# Shaping a minibinder for a putative nickel-responsive regulator

The target is a putative nickel-responsive regulator from Pseudomonadota. Its site is mostly β-sheet, with an exposed strand edge beside a largely hydrophobic face bordered by loops.

Target sequence: MNSQAPKPPPSSQKVSRISISLPEELLGQFDGMVLARGFESRSQAICDMINQQLNDHRRDLDGGIMAGTINLVYNHAVIGVQKKLHDLQYEYIDEVISTLNVNLTHTNTLSVVLVQGPAVTLKTIADKMITQRGVITGKLLLSSAIMPPLHPLPAQHGSQT

The starting minibinder, 63 residues long: GQRLPASISLNSDLGQFNFEFEIEDDEKYTPGNIDEYIEKVKEVNIAIRRYVHREVEKIKAAQ

This is the structural model for those sequences.
Amino acid sequence: MNSQAPKPPPSSQKVSRISISLPEELLGQFDGMVLARGFESRSQAICDMINQQLNDHRRDLDGGIMAGTINLVYNHAVIGVQKKLHDLQYEYIDEVISTLNVNLTHTNTLSVVLVQGPAVTLKTIADKMITQRGVITGKLLLSSAIMPPLHPLPAQHGSQT
Amino acid sequence: GQRLPASISLNSDLGQFNFEFEIEDDEKYTPGNIDEYIEKVKEVNIAIRRYVHREVEKIKAAQ
Repeated sequence: MNSQAPKPPPSSQKVSRISISLPEELLGQFDGMVLARGFESRSQAICDMINQQLNDHRRDLDGGIMAGTINLVYNHAVIGVQKKLHDLQYEYIDEVISTLNVNLTHTNTLSVVLVQGPAVTLKTIADKMITQRGVITGKLLLSSAIMPPLHPLPAQHGSQT
Repeated sequence: GQRLPASISLNSDLGQFNFEFEIEDDEKYTPGNIDEYIEKVKEVNIAIRRYVHREVEKIKAAQ
């Protein structure tokens, strides 16, 4: 099923070549998606993905309201990390809706921070949280208002409609 | 299965709501299975958010 010959990009434009290395299992899954979605080649699929990410990035700079989660795993034994993460939530009280914590082990906590607001602000909050000493992994997952605009919680702070 | 201590803090115009509970853990956490925990957490978060939203709306409607 996953045997594909990638199609070269259109020859009418100036192109640059890059080389990437992927885990074998991930590459196999990617090739399956390329076929299932009807892409002509790996290069076409990658170009499409890059263009979509660049378009999303430009839309984020336009200040659209988005929702998302900041998913963190942190070592709660690191002195001050919990207080710093907590203080960030209050600094951005208009954007941080809720924070759910699970004690995964004696030293690791999963924290899922639900956020809504301008995309650039959400990225700023995530970057501040992810770079705290003691955070082991972290990722912001954004969606363009796909979550029901139950902004009663964020709108309660800003009285938005 | 073990139980994992969990908590949620939810901000609103009426203040912060805090809940403490436990989630069931049918398998031990490893870095490789974190997405299963994230999905469980998202479901709980949605349920609690809906509850708090309804309570806040009741209070605001009474004003």

The binder's first strand pairs with the target's edge from Ile97 to Asn103, while its second strand and helix cover the face around target Leu100 and Val102. Every structure here is predicted, and every verdict on binding is computed from those models, not measured. Each candidate mutates the template, meaning the best design so far.

## The first strand and the loops

What does A6V do in the binder's first strand? It is predicted to diminish binding. Ala6 rests against target Val102, and with valine the binder has no reliable placement. A branched side chain may be too bulky here.

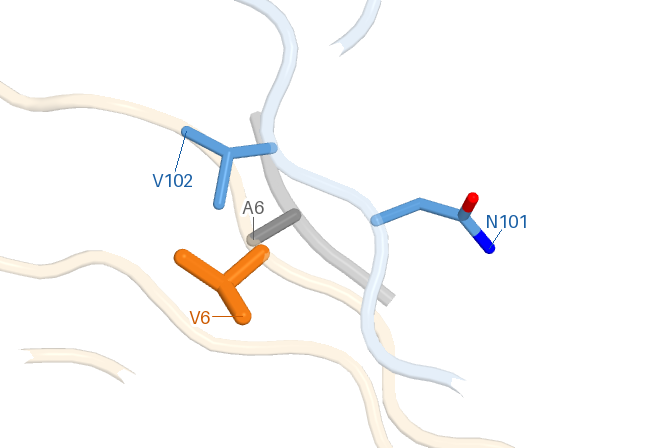
A6V beside target Asn101 and Val102, with the old side chain gray, the new one orange and target residues blue. Dashes in these pictures mark polar contacts in a single prediction; the text follows the consensus of the predictions, so the two can differ.

How does P5S fare, one position earlier? The predicted effect is negative. Binder Pro5 lies against target Asn103 and shares a backbone hydrogen bond with it, whereas the serine candidate's position is uncertain. Proline's rigid ring may help hold the strand in register.

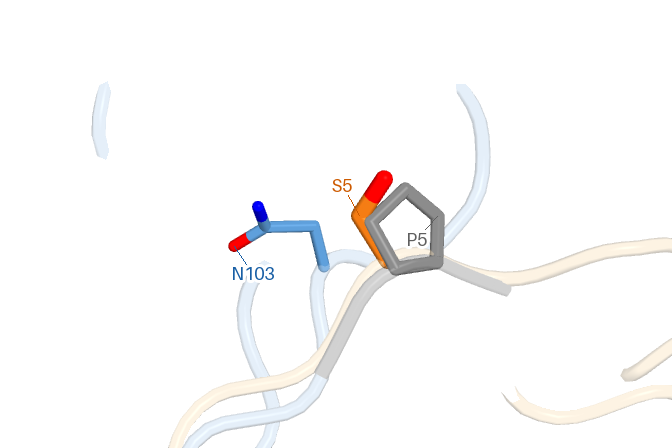
P5S next to target Asn103.

What about S12F, in the loop after that strand? This candidate is predicted to bind worse. Binder Ser12 only grazes target Leu153, and phenylalanine yields no dependable model of the complex, so the contacts leave the loss unexplained.

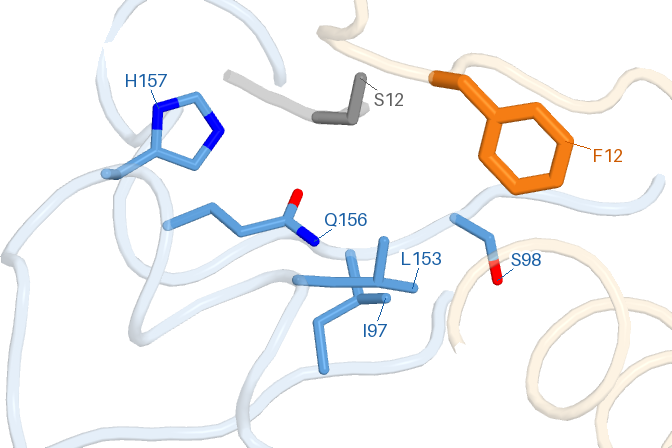
S12F laid onto the template's pose, near target Ile97, Ser98 and Leu153.

And S12K together with Q16Y, in the second strand? The pair is predicted to be harmful. Binder Ser12 has little contact to lose and Gln16 has none that persists, yet the candidate cannot be placed with confidence. Neither mutation can be blamed alone.

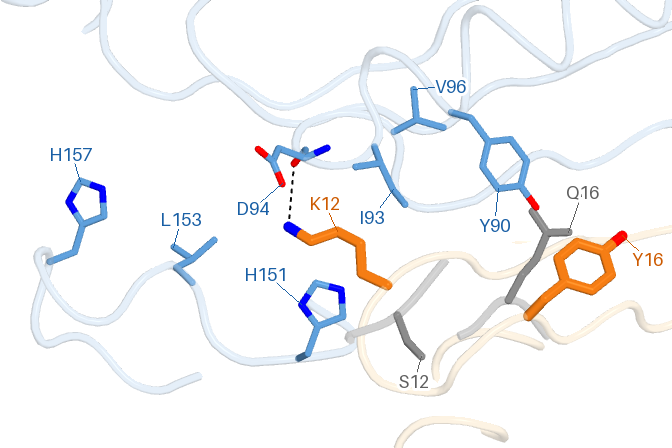
S12K and Q16Y with target residues including Ile93, Asp94 and Leu153.

What follows from Y29F, in the loop before the helix? It is predicted to diminish binding. Binder Tyr29 leans on target Leu104 and Thr105, and without its hydroxyl the docking becomes uncertain. A polar tip may suit this border of the site.

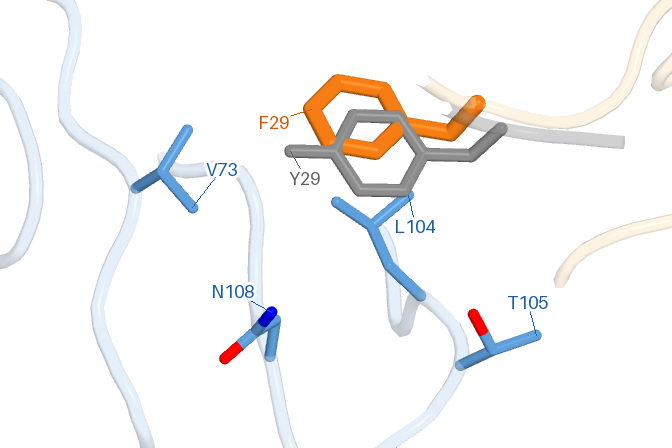
Y29F near target Val73, Leu104, Thr105 and Asn108.

Back in the first strand, how does A6N compare? Its predicted effect is negative. A polar amide replaces the methyl group that meets target Val102, and no trustworthy arrangement emerges. As with valine, size may be the difficulty. The starting design remains the template.

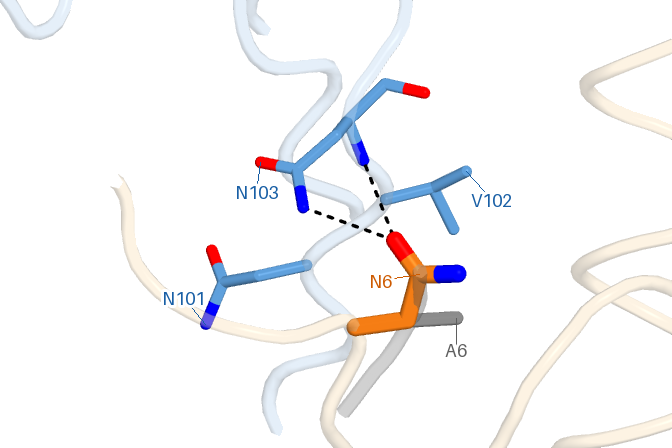
A6N alongside target Asn101, Val102 and Asn103.

## The helix and the paired strand

What happens with R49A, in the helix? The candidate is predicted to bind far better and becomes the template. Binder Arg49 presses against target Leu114 and Leu150, while alanine just brushes Ile97, Ser98 and Leu150. A long, charged side chain probably fits poorly among those leucines.

The interface also shifts. Binder Ser9 gains hydrogen bonding to target Gln89 and binder Val41 reaches target Val102, while binder Ile23 and Ile34 lose packing.

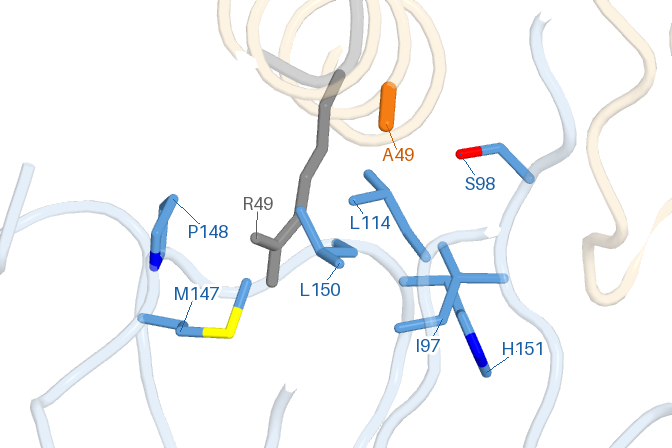
R49A amid target Ile97, Ser98, Leu114 and Leu150.

How do L10V and S12T work together, where the first strand turns into a loop? They are predicted to be helpful, and both are carried forward. Binder Val10 sits against target Ser98 as leucine did, and Thr12 lightly touches target His151 and Leu153, where this template's serine has no stable partner. Binder Ser9 loses its bonding to target Gln89. Valine's preference for strands may contribute, but the two effects cannot be separated.

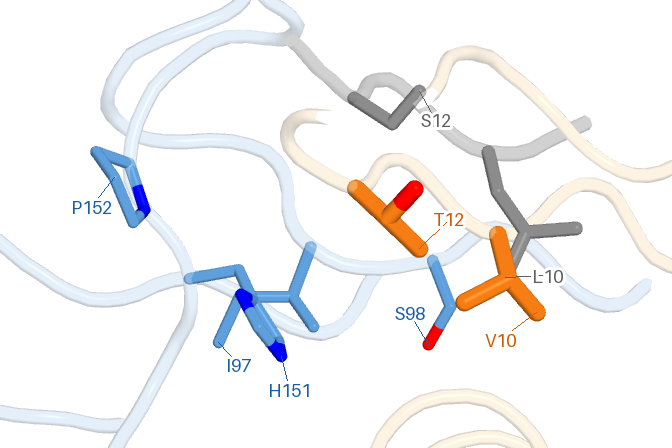
L10V and S12T with target Ile97, Ser98, His151 and Pro152.

What if A6G removes a first-strand side chain altogether? The mutation is predicted to be harmful. Glycine only skims target Asn101 and Val102, and binder Val41 also loses its hold on Val102. Taken with valine and asparagine, this suggests that alanine supplies useful packing without excess bulk.

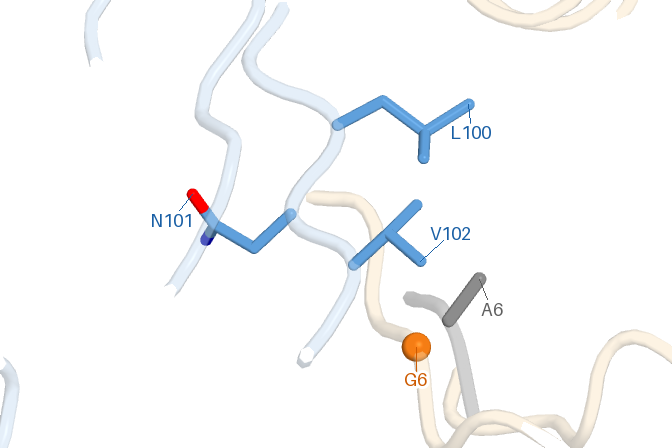
A6G beside target Leu100, Asn101 and Val102.

Farther along the helix, what do R50Q and H53Y bring? They are predicted to be harmless but no help, so the template stays. Binder position 50 gives up a faint contact with target Met147, and Tyr53 meets target Leu150 just as histidine does. One ring apparently substitutes for another.

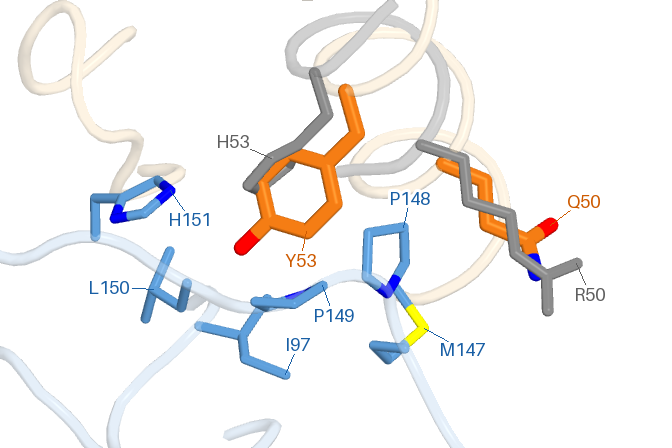
R50Q and H53Y near target Met147, Pro148 and Leu150.

What comes of V41L and N45L, in the middle of the helix? This candidate is predicted to bind far worse. Binder Val41 nestles among target Leu100, Val102, Leu110 and Val112, but leucine keeps only Leu100. Binder Asn45 hydrogen-bonds to target Ser98 and the Val112 backbone, whereas Leu45 offers packing alone.

Binder Phe21, Tyr37 and Val44 also lose contacts, although Ile34 gains packing and Asp35 forms a salt bridge with target Lys139. Poorer fit, lost hydrogen bonds or both could be responsible.

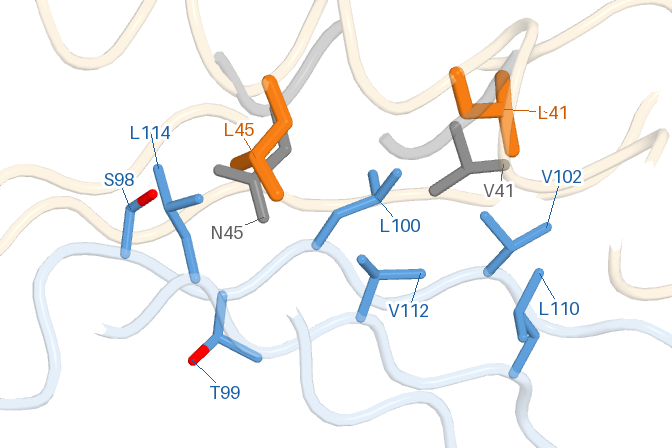
V41L and N45L facing target Ser98, Leu100, Val102, Leu110 and Val112.

## The hairpin loop and its strands

Does D13P, in the loop between the binder's strands, change anything? The predicted effect is neutral, and it is not kept. Aspartate lies against target His151, while proline merely grazes Pro152, suggesting that the histidine contact matters little.

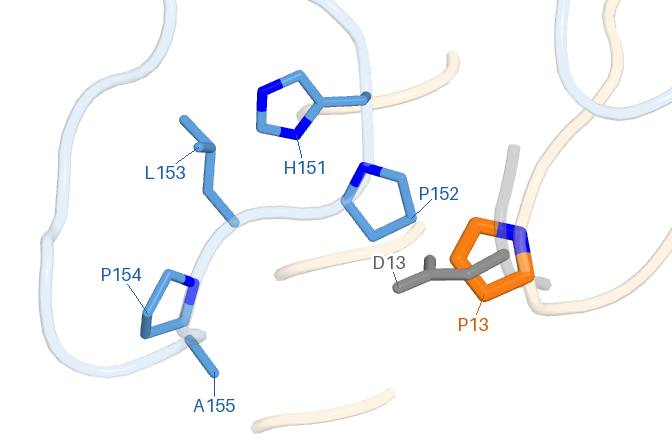
D13P near target His151, Pro152 and Leu153.

What about its loop neighbor, L14Y? Predicted binding is about the same, and leucine stays. Neither side chain makes lasting contact with the target, so the aromatic ring seems to have nothing to engage.

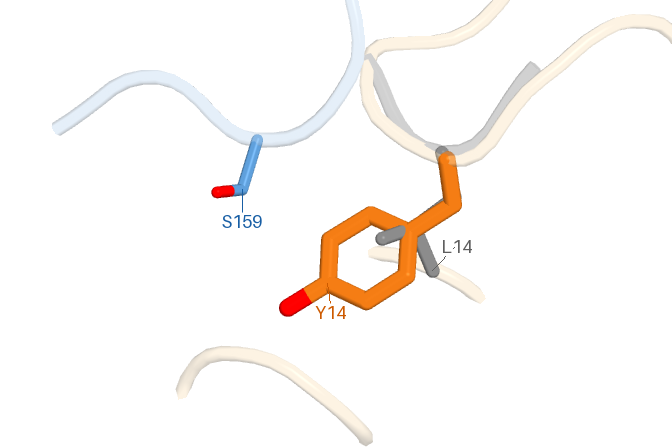
L14Y with target Ser159.

How does the first strand take S7P? It is predicted to diminish binding greatly. Proline retains a backbone hydrogen bond with target Asn101 and adds packing there, but binder Phe21 loses target Leu100 and binder Val41 loses target Leu110. Proline lacks a backbone NH and restricts the chain's shape, so it may distort the strand and the packing beside it.

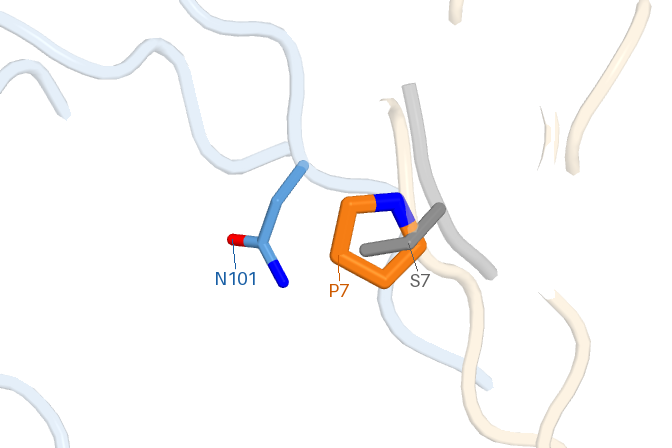
S7P next to target Asn101.

What does N18Q do in the second strand? It is predicted to be harmless, without a gain, and is left behind. Neither the shorter amide nor the longer one engages the target consistently.

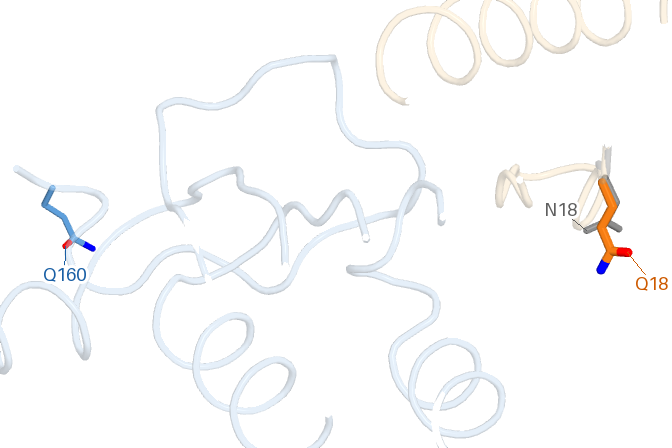
N18Q with target Gln160.

And D25F, later in the same strand? It is predicted to boost binding and joins the template. Binder Asp25 has no regular target partner, but phenylalanine settles against target Val102. Binder Ile23, Tyr29 and Ile34 also gain packing on target Leu100, Thr105 and Leu110, respectively. Trading a charge for a ring plausibly extends the hydrophobic cover over the sheet.

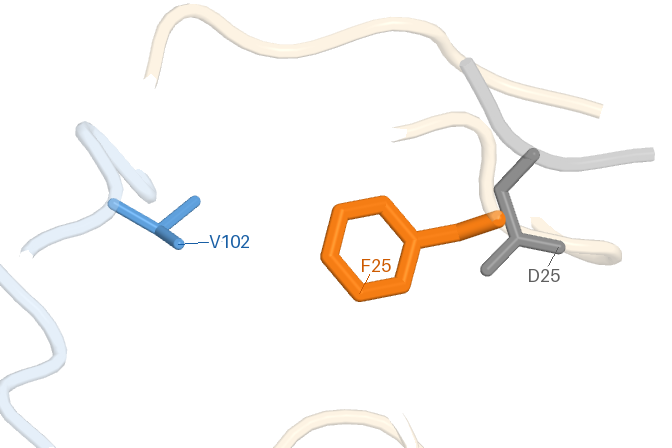
D25F beside target Val102.

How does S7Y fare in the first strand? Predicted binding is essentially unchanged, so serine remains. Tyrosine keeps the backbone hydrogen bond to target Asn101 and also rests against that residue. Since a large ring is tolerated, proline's penalty probably arises from its backbone.

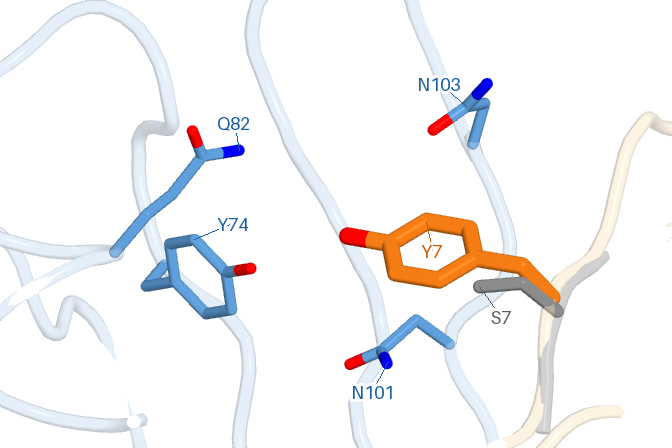
S7Y among target Tyr74, Gln82, Asn101 and Asn103.

## The whole interface

The best design carries L10V, S12T, D25F and R49A, and is predicted to bind far better than the start: GQRLPASISVNTDLGQFNFEFEIEFDEKYTPGNIDEYIEKVKEVNIAIARYVHREVEKIKAAQ

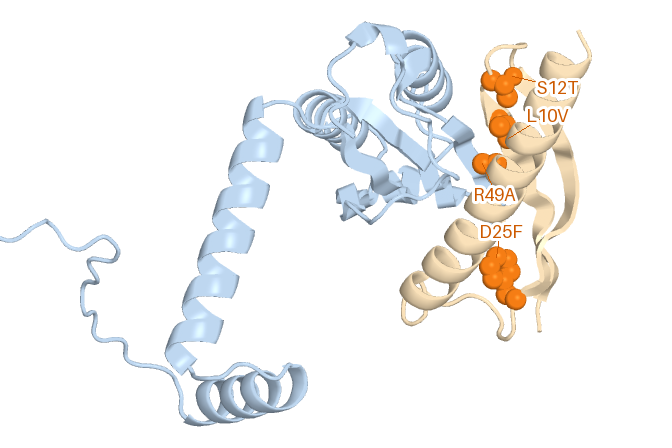
The final complex, with the target pale blue, the binder pale orange and side chains that differ from the start as orange spheres.

The predictions favor a regular binder strand whose positions 5, 7, 9 and 11 pair through the backbone with target Asn103, Asn101, Thr99 and Ile97. Among the residues tried, they prefer proline at 5 and alanine at 6, and accept serine or tyrosine at 7. Val10 and Thr12 are favored as a pair.

Over the sheet's face, they favor hydrophobic cover, with binder Phe21 and Ile23 on target Leu100, Phe25 on target Val102, and Tyr29 on target Leu104. The binder's helix is modelled to do best with compact Val41 together with hydrogen-bonding Asn45, and with a small alanine at 49.

They disfavor arginine at 49, proline at 7, glycine or larger side chains at 6, removal of the Tyr29 hydroxyl, and leucines at both 41 and 45. Added hydrophobic bulk appears useful where it covers the sheet while preserving the existing fit and hydrogen bonds.